The binder covers a surface of bacterial ATPase P made up of an exposed β-strand and the helices and loops on either side of it. Every structure described here is computed, and every change in binding is judged from a predicted interface rather than measured in the laboratory.

Target sequence: MLTVEVPGDFNGGTPLSLAHLVLDYNGTIAEDGALIAGVPERLAQLAEHLTIHVITADTHGTAAQKLAGLPVSLHILSPGAQSEAKADFVRALGSKQCVAVGNGRNDALMLQTAVVGVAVVQAEAAAQITLAAADVVCASIEHALDLLIYSKRLVATLRN

The starting design is a 64-residue minibinder: QPPTLKEKADENADYAEAFDDPQDAVKAGREFIKKHGLKNYESIRIVLESGKIKVYVIDAKYLQ

Predicted structure:
């Protein structure tokens, strides 16, 4: 559990009580299928406070292989309507306890649904609708994860 | 023909169970690993066509 108090009206003035980190794989924590440098170390640190979920369609186990040994759990989507499936998972965990991070068009609803949505704009690009759905936009996944590690950065960004 | 992740998990997991509630699925995988003191194991969830969530606890060697 990570508690963050944001002055102003973000979350209706209610402190954030974050329990879950929900991450897309391709384009978010991975580039060309490989984990981006700096991600494993940050996930290990964040796992001390948050339950970390990686959500993807990974039929052939490529993401599962890359994530083996990391303190995350893999959530494999059924074929079809991925946008709704991602958002439904966030709702089922409790939207007010979730931070969601993504880049793709099918992440937009998930980012909007989570109490904190973070879009990353990296080598594999980000969809404009996903930027519009996010509360915070970061130029790298390392910066996005660092918002949770150095939560004063998140406060400074979201306060009003 | 190489097996899918689901085929590997169906054949090799030490634990598997289907749940309707995603929070129960998350809890079950973590609790099984903790209860049995498992090392080098992974908890994987696969959403089935029925909409149920099947949790697997599987030795990481089968993911290579």
């Amino acid at each position: 559990m990570l508690t963050v108090e944001v002055p102003g009206d973000f979350n209706g003035g209610t402190p954030l009580s974050l329990a879950h980190l929900v991450l897309d794989y391709n384009g978010t924590i991975a580039e060309d299928g490989a984990l981006i440098a700096g991600v494993p170390e940050r996930l290990a640190q964040l796992a001390e406070h948050l339950t970390i979920h990686v959500i993807t369609a990974d039929t052939h186990g490529t993401a599962a292989q890359k994530l083996a040994g990391l303190p995350v759990s893999l959530h494999i989507l059924s074929p079809g309507a991925q946008s709704e499936a991602k958002a439904d998972f966030v709702r089922a965990l409790g939207s007010k306890q979730c931070v969601a991070v993504g880049n793709g068009r099918n992440d937009a609803l998930m980012l909007q649904t989570a109490v904190v949505g973070v879009a990353v704009v990296q080598a594999e690009a980000a969809a404009q609708i996903t930027l519009a759905a996010a509360d915070v936009v970061c130029a790298s996944i390392e910066h996005a994860l660092d918002l949770l590690i150095y939560s004063k950065r998140l406060v400074a960004t979201l306060r009003n | 023909q190489p097996p899918t992740l689901k085929e590997k998990a169906d054949e090799n997991a030490d634990y598997a169970e289907a749940f309707d509630d995603p929070q129960d699925a998350v809890k079950a995988g973590r609790e099984f690993i903790k209860k049995h003191g498992l090392k080098n194991y992974e908890s994987i969830r696969i959403v089935l066509e029925s909409g149920k969530i099947k949790v697997y606890v599987i030795d990481a060697k089968y993911l290579q």

Each step applies substitutions to the parent sequence, meaning the best design up to that point.

## Step 1: T4N+L5N

The binder with T4N+L5N is predicted to fall far short of the parent sequence. In the parent, Leu5 of the first helix rests against target Gly61, Ala64 and Ile76, while Thr4 only grazes target Thr59. The variant cannot be placed reliably on the target. Polar asparagine probably replaces leucine poorly, although the two substitutions are not separated.

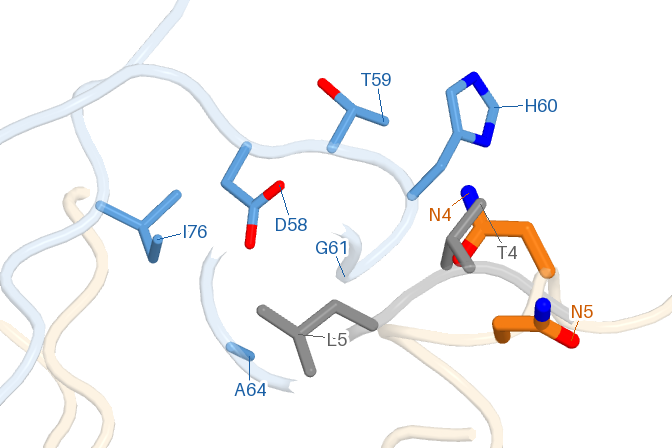
T4N+L5N laid onto the parent's pose near target Thr59, Ala64 and Ile76, with old side chains in gray, new ones in orange and target residues in blue. Dashes in these pictures mark polar contacts in a single prediction; the description keeps to bonds found in a majority of the models.

## Step 2: P22L+E42A

P22L+E42A gives a much worse predicted binder. Pro22, in the binder's second helix, originally meets target Phe89 and Ala92, and Glu42, in its second strand, touches target Ala68 and hydrogen-bonds to the Gly69 backbone. No dependable binding arrangement emerges to show what the replacements do.

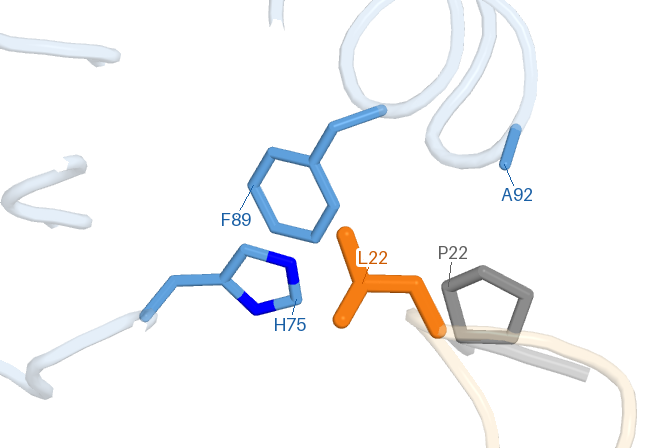
P22L superimposed on the parent's pose, beside target His75, Phe89 and Ala92.

## Step 3: P22D+L48H

Applied to the parent sequence, P22D+L48H strongly disfavors modelled binding. Binder Leu48 has only marginal contact with target Ser78, whereas Pro22 lies against nonpolar target Phe89 and Ala92. A charged aspartate may suit that patch badly, but the variant's placement is uncertain and neither substitution is isolated.

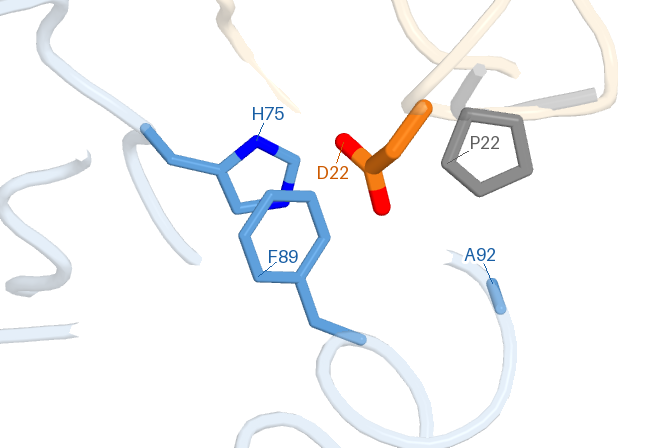
P22D overlaid on the parent's pose, with target His75, Phe89 and Ala92.

## Step 4: P22L

With P22L alone, the binder is predicted to underperform the parent sequence by a wide margin. Leucine is hydrophobic, like the target patch that proline touches, yet no reliable complex forms to explain the loss. This substitution could by itself account for step 2.

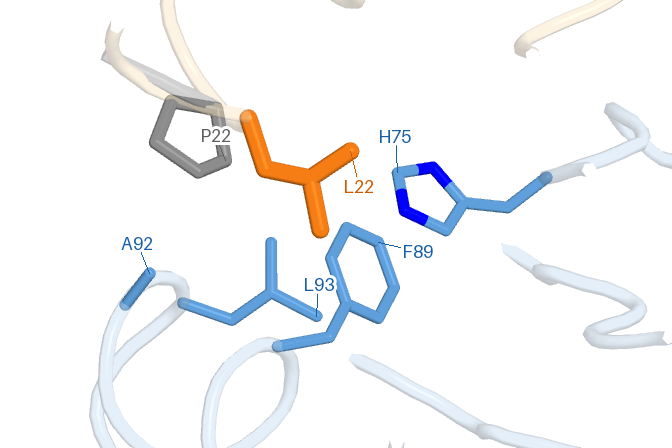
P22L placed on the parent's pose, facing target Phe89, Ala92 and Leu93.

## Step 5: P22L+V47P

P22L+V47P yields a far better predicted binder and becomes the parent sequence. Binder Leu22 reaches target Leu93 as well as Phe89 and Ala92. In the binder's second strand, Val47 touches target His75, Leu77 and Ser78, while its replacement lies against Ile76 and Ser78 and, lacking an amide hydrogen, gives up the backbone hydrogen bond to Ile76.

Comparison with step 4 shows that V47P makes the difference when Leu22 is present. Proline may restrain the strand in a way that accommodates the leucine, but it is never tested alone.

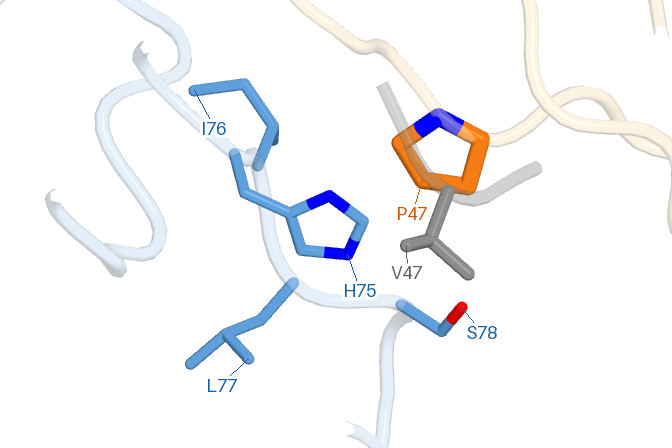
V47P alongside target His75, Ile76, Leu77 and Ser78.

## Step 6: A60V

A60V is essentially neutral for computed binding and is not retained. Both side chains at this binder loop position touch target Ala68, and the added bulk finds no new partner.

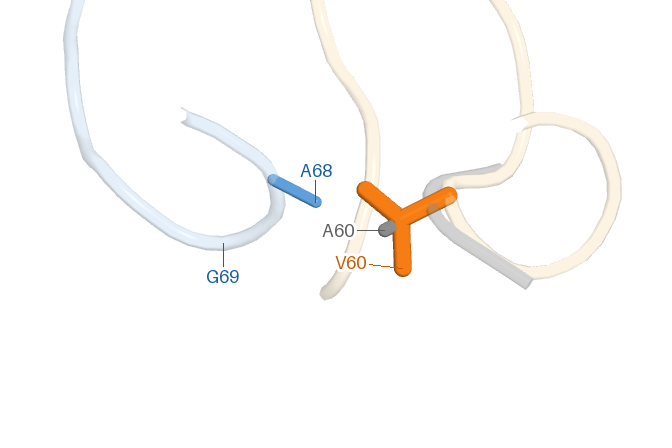
A60V near target Ala68 and Gly69.

## Step 7: L5H+E42K

The binder with L5H+E42K is expected to bind far more weakly than the parent sequence. Binder His5 keeps the backbone hydrogen bond to target Thr59 and leans on that residue, but loses leucine's contacts with Gly61, Ala64 and Ile76. Binder Lys42 leaves target Ala64 and Leu67, touches Ala68 and bonds to the backbone of Leu70 and Val72. Together with step 1, this suggests that Leu5 matters, though the lysine may share the blame.

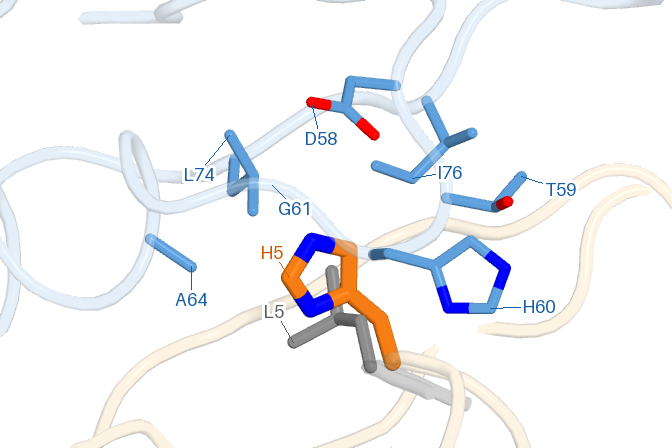
L5H among target Thr59, Gly61, Ala64 and Ile76.

## Step 8: E42I

E42I produces a better predicted binder and is carried forward. Binder Glu42 lies against target Ala64 and Leu67 and hydrogen-bonds to the Ala68 backbone. Isoleucine forgoes that bond and settles against Leu67 and Ala68, while binder Leu63 gains contact with target Ala64 and Gln65. The likely benefit is the removal of a charge from largely nonpolar surroundings.

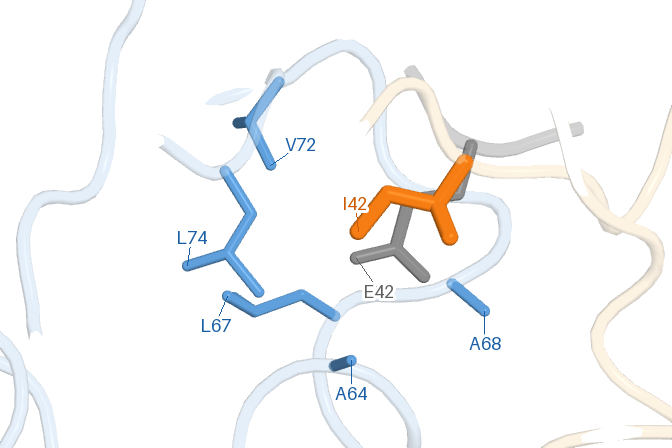
E42I facing target Ala64, Leu67, Ala68 and Leu74.

## Step 9: V26T+R30M+R45T+A60K

Applied together, V26T+R30M+R45T+A60K favor modelled binding, and all four enter the parent sequence. In the binder's second helix, Thr26 preserves valine's contact with target His53, and Met30 lies across target Pro71, Val72 and Ser73, whereas arginine merely brushes Thr51.

Binder Thr45 loses arginine's hydrogen bonds to target His53 and Ser73, but still bonds to His75 and pairs with the backbone of Leu74 and Ile76. Binder Lys60 extends along target Gln65 and Ala68, where alanine makes little contact. The broader packing plausibly outweighs the lost bonds, but no single substitution can be credited.

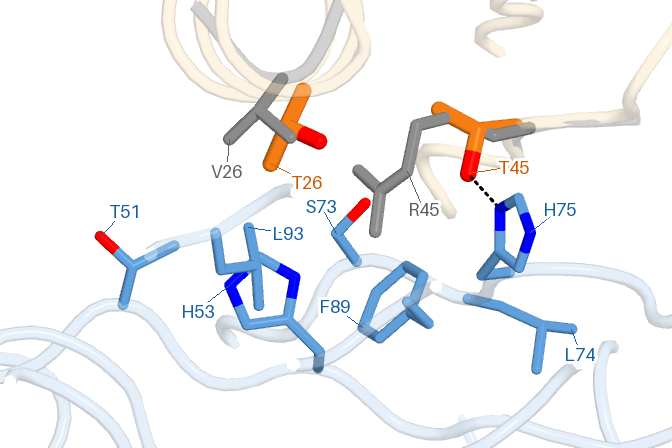
R45T and V26T near target His53, Ser73, Leu74 and His75.

## Step 10: I44E

The binder with I44E underperforms the parent sequence in the prediction. Ile44, on the binder's second strand, contacts target Leu74 and Ile76. Glutamate keeps only Leu74, and binder Pro47 also parts from target His75. A carboxylate is costly to remove from water, and these hydrophobic neighbours probably offer little in return.

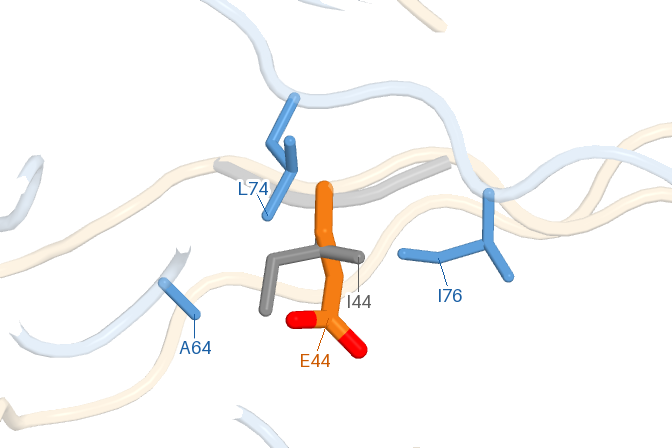
I44E beside target Ala64, Leu74 and Ile76.

## Step 11: M30R+S43K

M30R+S43K makes a worse predicted binder. Binder Arg30 gives up methionine's contacts with target Pro71, Val72 and Ser73, and binder Thr26 loses target His53. Binder Lys43 maintains serine's backbone pairing with target Leu74 and adds a hydrogen bond to Ser73. That bond apparently fails to offset the lost packing, although the two effects are not separated.

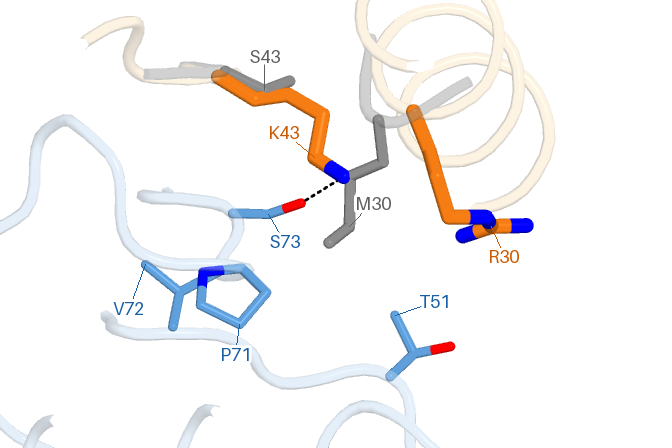
S43K and M30R with target Thr51, Pro71, Val72 and Ser73.

## Step 12: I42A

I42A leaves computed binding about the same, and the parent sequence keeps isoleucine. Binder Ala42 still touches target Ala68 but no longer reaches Leu67 or Leu74. Those contacts seem dispensable, which supports the inference that step 8 owes more to removing glutamate than to isoleucine's shape.

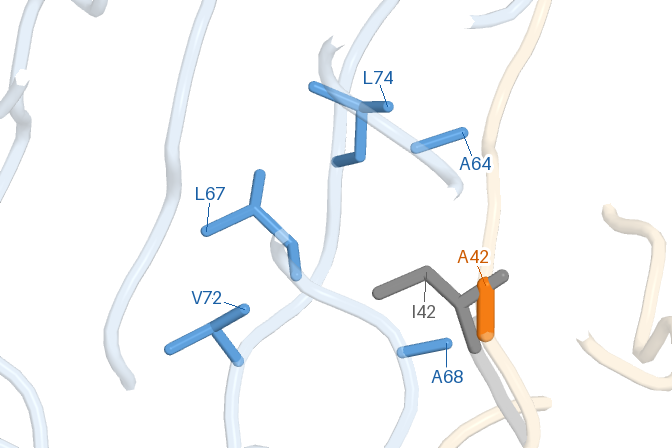
I42A opposite target Leu67, Ala68 and Leu74.

## Step 13: Y41F+L63K

The binder with Y41F+L63K is predicted to trail far behind the parent sequence. Binder Phe41 retains tyrosine's backbone hydrogen bond to target Gly69. Near the binder's C-terminus, loop residue Leu63 rests on target Ala64 and Gln65, but lysine makes no lasting contact. This is the more visible loss, though a role for the tyrosine hydroxyl cannot be excluded.

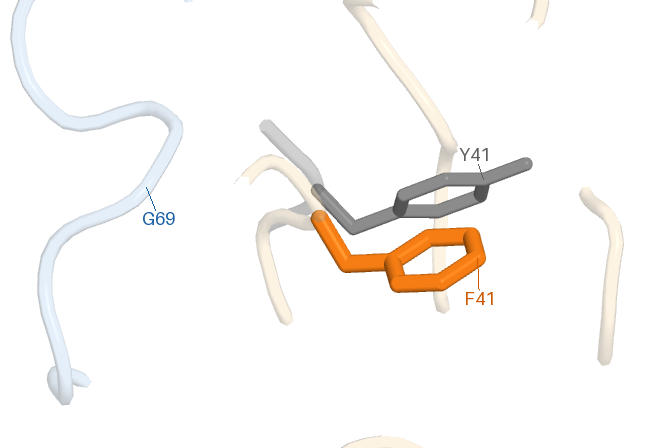
Y41F next to target Gly69.

## Step 14: Q23N

Q23N brings no appreciable change in predicted binding and is not kept. Gln23, in the binder's second helix, touches target Leu93 and hydrogen-bonds to the backbone of Ala92 and Leu93. The shorter asparagine only skims this region, so those bonds appear to add little, perhaps because water can replace them.

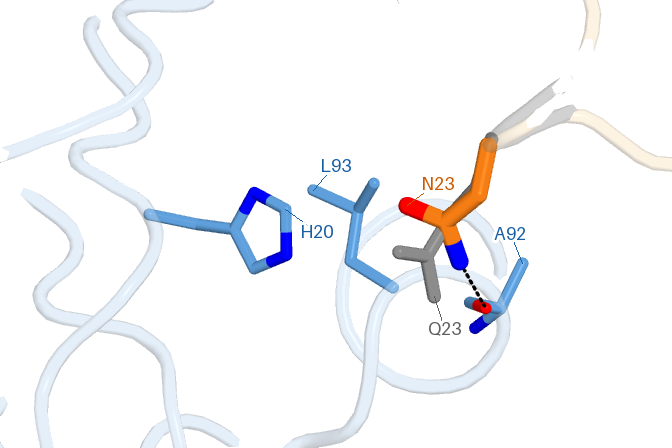
Q23N near target His20, Ala92 and Leu93.

## Step 15: K8H+T26N

Applied to the parent sequence, K8H+T26N disfavors modelled binding. Lys8, in the binder's first helix, hydrogen-bonds to the backbone of target His60, whereas histidine finds no consistent partner. Binder Asn26 retains only a trace of threonine's contact with target His53, and binder Leu5, Met30 and Pro47 also lose some packing. Either substitution could cause this loosening.

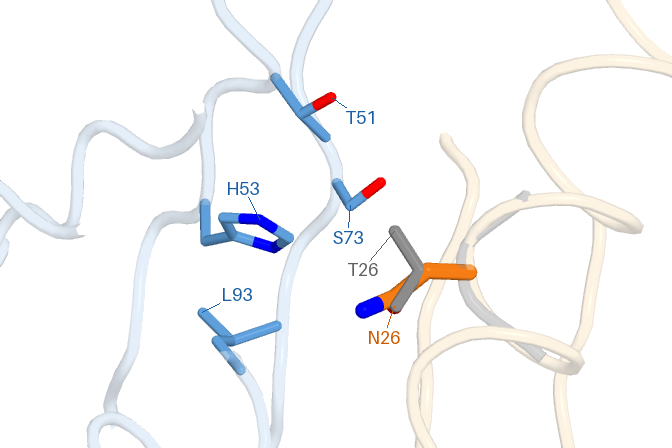
T26N among target Thr51, His53, Ser73 and Leu93.

## Step 16: Q23I+L63P

The binder with Q23I+L63P is expected to be much weaker than the parent sequence. Binder Ile23 still touches target Leu93 but cannot form glutamine's hydrogen bonds. Binder Pro63 loses target Ala64 and scarcely reaches Gln65. Steps 13 and 14 make the loss of Leu63 the likelier cause, although it is never tested alone.

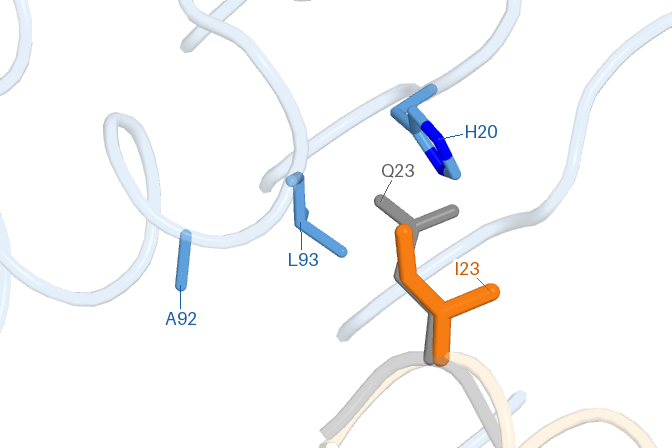
Q23I beside target His20, Ala92 and Leu93.

## What the target wants from a binder

The best design overall comes from step 9. It carries P22L+V26T+R30M+E42I+R45T+V47P+A60K and is predicted to bind far better than the starting design, with a confidently modelled interface.

Final sequence: QPPTLKEKADENADYAEAFDDLQDATKAGMEFIKKHGLKNYISITIPLESGKIKVYVIDKKYLQ

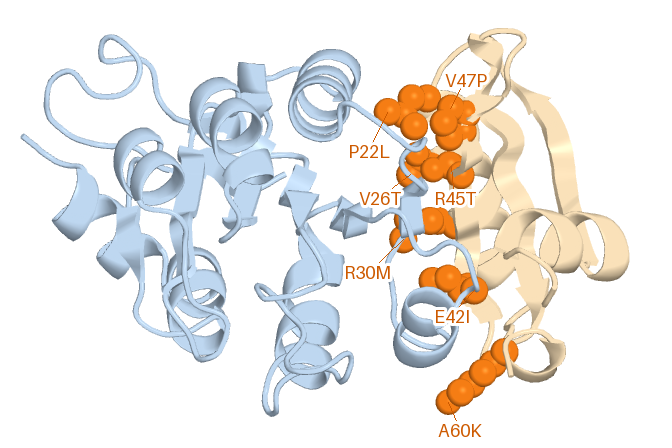
The final complex, with the target in pale blue, the binder in pale orange and side chains that differ from the start as orange spheres.

The predictions favor a binder strand that pairs with the backbone of target Leu74 and Ile76, here through Ser43 and Thr45, with nonpolar packing around it. Along that binder strand they favor hydrophobic Ile44 and a nonpolar residue at position 42, where alanine serves about as well as isoleucine. Glutamate is best avoided at both. Binder Leu22, against target Phe89 and Leu93, is favored only in company with Pro47.

Evidence from combined substitutions is less direct. It supports binder leucines at positions 5 and 63 near target Ala64, threonine at 26 against target His53, and methionine at 30 across target Pro71 to Ser73. Variants that give up this packing are predicted to bind less well, whereas the side-chain hydrogen bonds of binder Gln23 can be lost at little computed cost.